The target is a GntR family transcriptional regulator from Bacillales.

Target sequence: MTISKTLTAKEYAYSELKEQILKLQLTPGTKISEKTMAERLQVSRTPIREAFLRLAQEELLTIIPQSGTFVSLINLDFAEEARFVREQIETAVAALCCETIHHESLVRLEANIKMQEYSARTDIEPHEKNQFFDLDEQFHKELFDWSGKQRTWQMLQGMTAHLNRFRLLRLMAKETFDKEILIDQHKAIYSAICNQNKAEVKKIETEHLRLMLSEKEILLREFPEYFSRN

Starting nanobody, numbered sequentially along the chain: EVQLVESGGGVVQPGGSLRLSCAASGFRLRYVRTYWYRQAAGIERELIASINKQREVYYVDSVKGRFTISRDNSENTMYLQMNSLRAEDTGLYYCAADGGPFPDGLPDYWGQGTLVTVSS

All structures and binding effects described here come from computation, not from measurement.

The first mutant is Y58->I + F102->Y. In CDR2, Y58 rests against target T8, A9, Y12 and V43, while F102 in CDR3 lies on target Q20. Predicted affinity for this pair: severely compromised. The mutant cannot be placed reliably on the target and is dropped. Isoleucine may fail to cover the surface that the Y58 ring spans, though the two edits are not separated here.

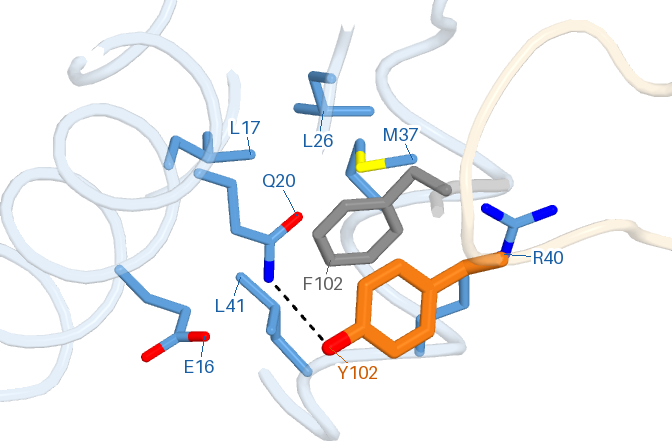
F102->Y near target Q20, L26 and R40, with the old side chain gray, the new one orange and target residues blue. Each close-up shows one of several predicted models, with close polar atoms joined by dashes; only those that persist from model to model count as bonds in the text.

G26->F + R55->L changes a CDR1 glycine with no lasting target contact and a CDR2 arginine that leans on target T2 and makes a backbone hydrogen bond to target S4. When these edits are introduced, the modelled complex is far weaker, and the parent sequence stays. No dependable binding mode emerges. Either losing the arginine's contacts or restricting a flexible glycine position could be responsible.

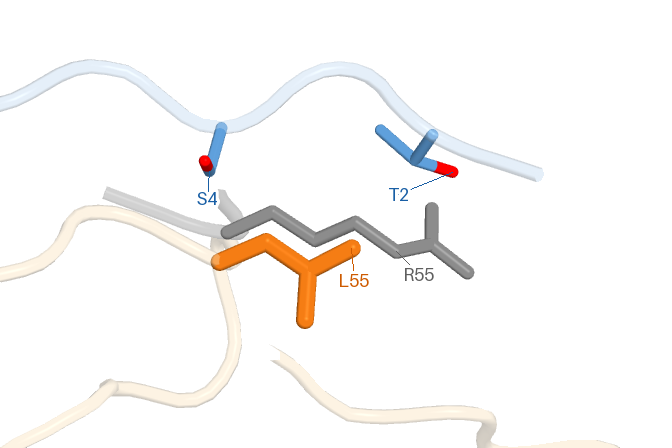
R55->L with target T2 and S4.

F27->K replaces a CDR1 ring that sits against target H127. If the binder is given this edit, it is expected to bind worse, so F27 stays. The mutant's position on the target is uncertain, but a flexible, charged lysine is plausibly a poor substitute for a flat ring beside histidine.

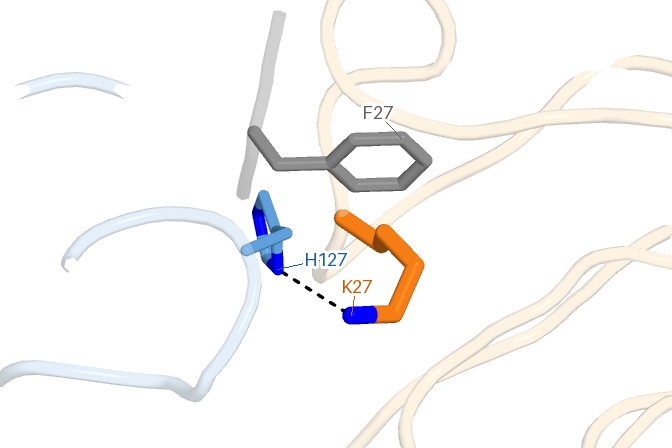
F27->K with target H127.

Y109->Q alters a CDR3 tyrosine that only grazes target E125, P126 and H127. Compared with the parent sequence, the binder carrying it shows a gain in predicted affinity and becomes the new parent. Q109 just brushes target P126. A smaller polar side chain may fit more easily beside this target loop, but no new contact explains the gain.

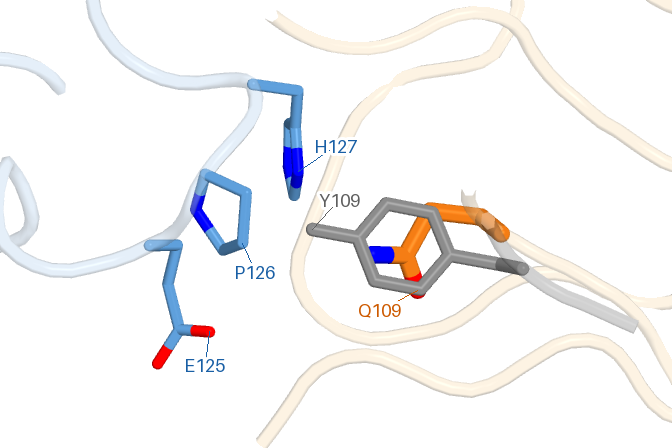
Y109->Q with target E125, P126 and H127.

In Y31->I + F102->Y, the CDR1 tyrosine being replaced lies on target Q131, and the CDR3 phenylalanine, in the current parent, lies on target Q25. Predicted affinity for this pair: essentially unaltered. I31 still meets target Q131, while Y102 hardly reaches target Q25. Neither edit is kept. The tolerance of F102->Y here suggests, without proving, that Y58->I was the costly edit in the first mutant.

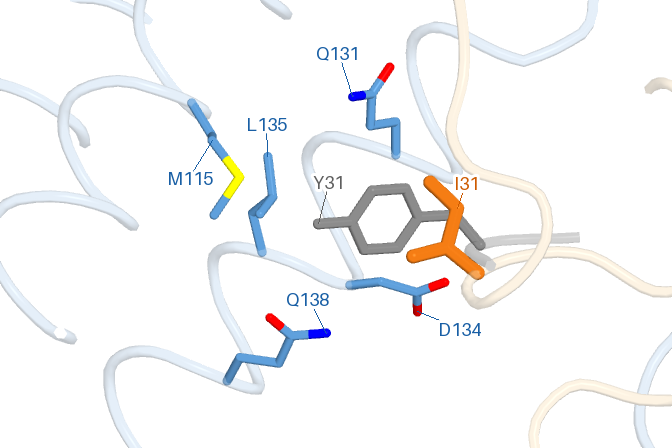
Y31->I with target M115, Q131, D134 and L135.

T34->N + P101->A changes a CDR1 threonine with no persistent target contact and a CDR3 proline that rests on target L24. With both edits introduced, the computed complex is tighter, and this mutant becomes the parent sequence. N34 makes no steady contact either, and A101 only skims target Q25. The contacts do not account for the improvement, which might instead reflect a change in loop shape from either edit.

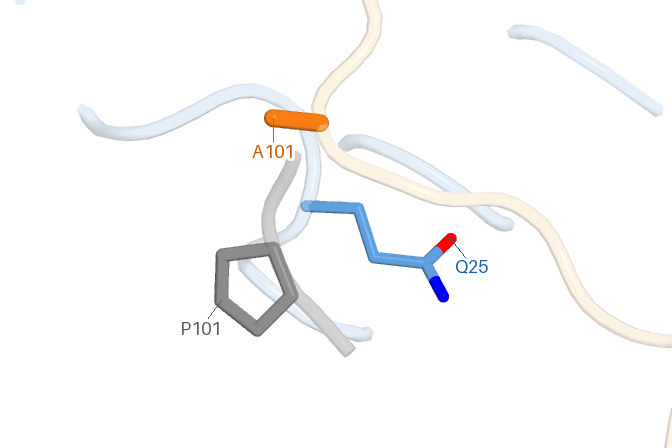
P101->A with target Q25, the old binder overlaid on the new pose.

Y31->F + G105->N removes the hydroxyl from the ring lying on target Q131 and adds a side chain to a CDR3 glycine that grazes target R40. Given these edits, the binder is expected to bind much as before, so the parent is unchanged. F31 now nestles against target M115, Q131, D134 and L135. N105 hydrogen-bonds to target Q20 and leans on target R40, and the binder's F102 gains a backbone-to-backbone hydrogen bond with target Q25. Added contacts alone do not guarantee a predicted gain.

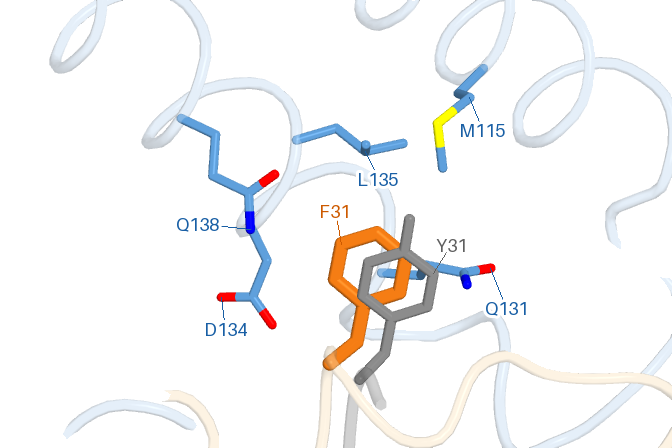
Y31->F with target M115, Q131, D134, L135 and Q138.

Y31->F + D98->N pairs the same edit beside target Q131 with a change to a CDR3 aspartate that hydrogen-bonds to target Q25. Relative to the parent sequence, this mutant shows a gain in predicted affinity, and both edits are carried forward. F31 again meets target M115, Q131, D134 and L135, and N98 keeps the bond to target Q25. Elsewhere in the binder, F27 gains contact with target E128, while R28 and F102 gain backbone hydrogen bonds to target E128 and Q25, respectively. Phenylalanine may suit the greasy methionine and leucine, and asparagine may offer the same bond without the cost of burying a charge, but neither edit is tested alone.

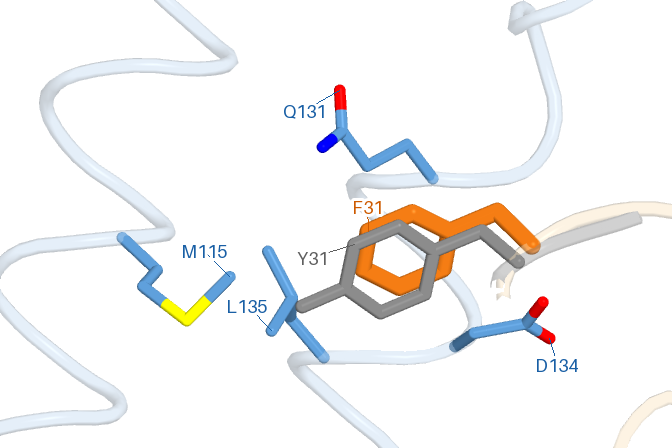
Y31->F with target M115, Q131, D134 and L135.

R30->M replaces a CDR1 arginine in faint contact with target M115, L135 and Q138. Predicted affinity for this edit: about the same, so R30 stays. M30 merely brushes target Q138, and the binder's A101 comes to rest on target P126. Position 30 probably lies too near the rim for this swap to matter.

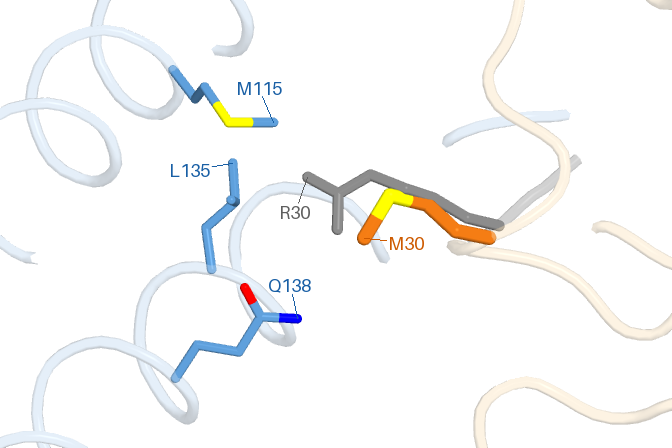
R30->M with target M115, L135 and Q138.

K53->S + D104->G edits two charged residues. K53 in CDR2 forms salt bridges with target E19 and D134, though it sits near the like charge of target K23, and D104 in CDR3 makes a backbone hydrogen bond to target R40. When the pair is introduced, the modelled complex is weaker, and the parent is retained. S53 has no stable contact, whereas G104 keeps its bond and adds a backbone-to-backbone one with target Q25. The binder's R33 picks up target S15 and a salt bridge to target E19, but its R28 and F102 lose their backbone bonds and its L47 no longer packs against target Q42. Losing the lysine's salt bridges is a likely cause, although a more flexible CDR3 could contribute.

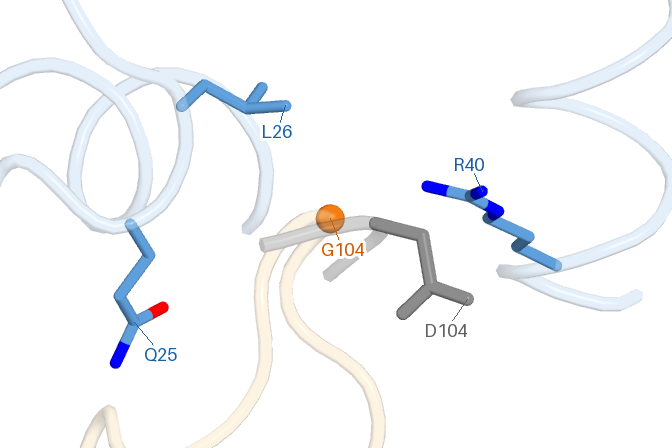
D104->G with target Q25, L26 and R40.

F31->Q + R33->Y falls within CDR1, where F31 covers target M115, Q131, D134 and L135, and R33 lies along target E16 and E19, salt-bridged to E16. If given both edits, the binder is predicted to bind far worse, and neither is kept. Q31 scarcely reaches target Q131 and D134. Y33 stays against both glutamates and hydrogen-bonds to target S15, but cannot form the salt bridge. The binder also loses the R28 and F102 backbone bonds and the contact of its Y58 with target L7. The drop plausibly reflects giving up hydrophobic packing and charge pairing together.

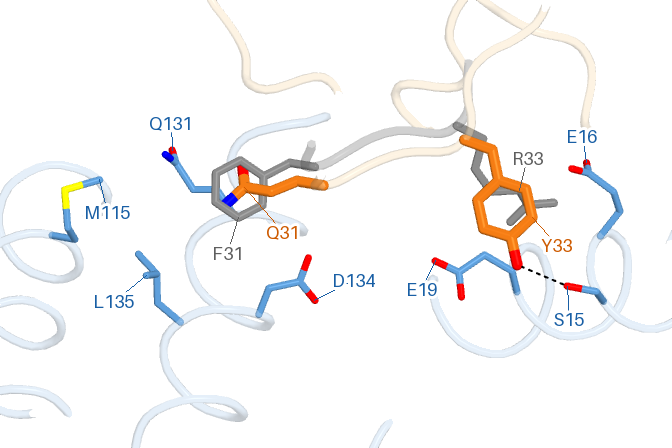
F31->Q + R33->Y with target S15, E16, E19, M115, Q131, D134 and L135.

G99->V changes a CDR3 glycine that lightly touches target P126, H127, E128 and N130. Against the parent sequence, the mutant shows a loss of predicted affinity and is set aside. V99 presses on target H127, but the binder's V2 loses its contact with that histidine, and its F27 and R28 lose their hold on target E128. The branched side chain seems to crowd a spot where glycine lets the target loop sit close.

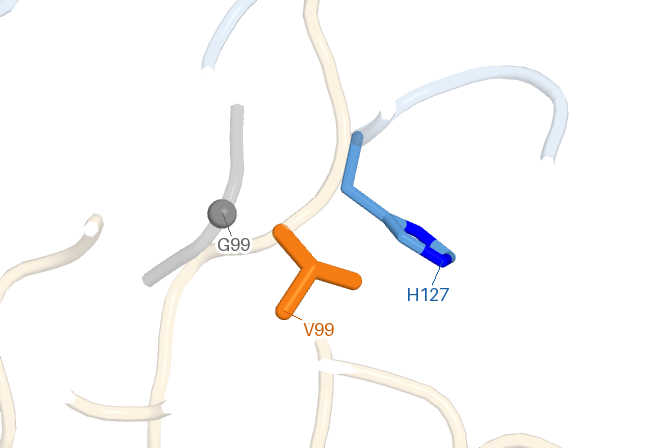
G99->V with target H127.

F27->L + R33->H replaces the CDR1 ring against target H127 and E128, along with the arginine that lies on target E16 and E19 and pairs with E16. Once these edits are introduced, the computed complex is weaker, so the parent stands. L27 retains only target H127. H33 still touches both glutamates, with a hydrogen bond in place of the salt bridge, and the binder's R28, N98 and F102 lose their hydrogen bonds to the target. A mostly neutral histidine probably suits the acidic patch less well, though the smaller leucine may share the blame.

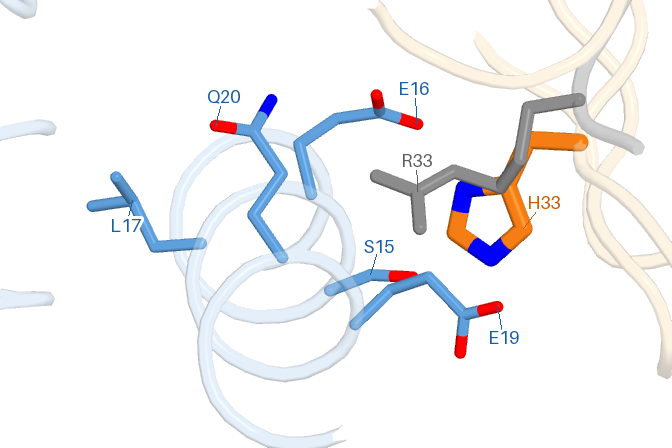
R33->H with target S15, E16, E19 and Q20.

F31->L swaps the CDR1 ring on target M115, Q131, D134 and L135 for an aliphatic side chain. With this edit, the binder is expected to bind worse, and F31 stays. L31 leaves that patch for target E128, which the binder's F27 no longer touches. Hydrophobicity alone appears insufficient here, and the ring's reach and flat shape probably matter.

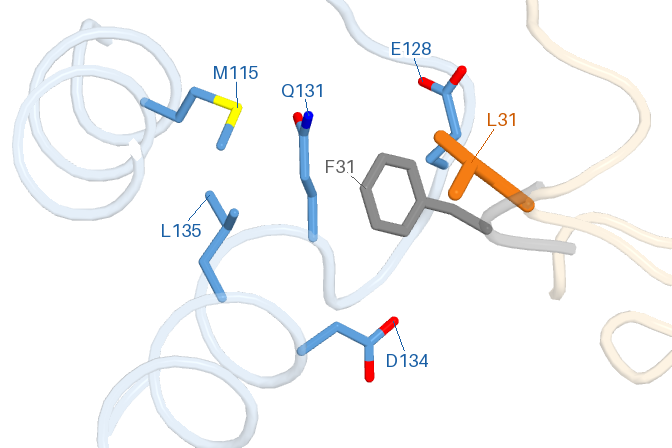
F31->L with target M115, E128, Q131, D134 and L135.

The best design overall carries Y31->F + T34->N + D98->N + P101->A + Y109->Q. It is predicted to bind far better than the starting nanobody, and its interface is modelled with confidence.

Final sequence: EVQLVESGGGVVQPGGSLRLSCAASGFRLRFVRNYWYRQAAGIERELIASINKQREVYYVDSVKGRFTISRDNSENTMYLQMNSLRAEDTGLYYCAANGGAFPDGLPDQWGQGTLVTVSS

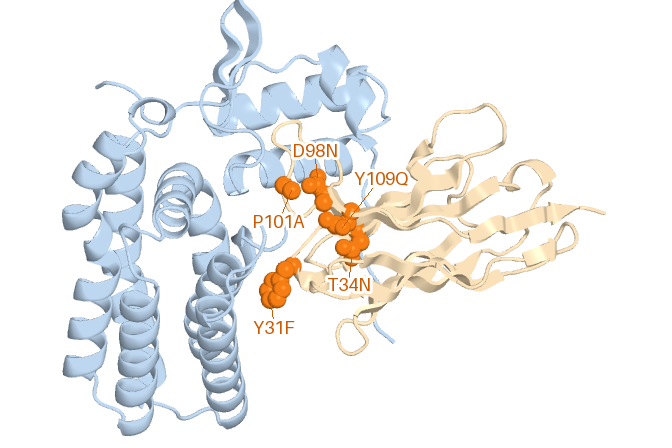
The whole final complex, with the target pale blue, the binder pale orange and side chains that differ from the start as orange spheres.

Against this target, the predictions favor aromatic rings at binder positions 27 and 31: F27 against target H127 and E128, and F31 on the patch around target M115 and L135. Single edits support both. Paired edits suggest, less firmly, keeping the binder's Y58 ring against target L7, T8, A9 and Y12, and keeping positive charges at its R33 and K53, facing target E16, E19 and D134.

The favored model also pairs the backbone of binder V57 with target K5 and L7, hydrogen-bonds binder Y35 to target E16, and links CDR3 to target Q20, Q25 and R40 through backbone bonds and the neutral amide N98. Beside the target's H127 loop, the predictions prefer less bulk, with glycine over valine at binder position 99 and glutamine over tyrosine at 109. They argue against removing the key rings, neutralizing the charges that face the acidic patch, or crowding that loop.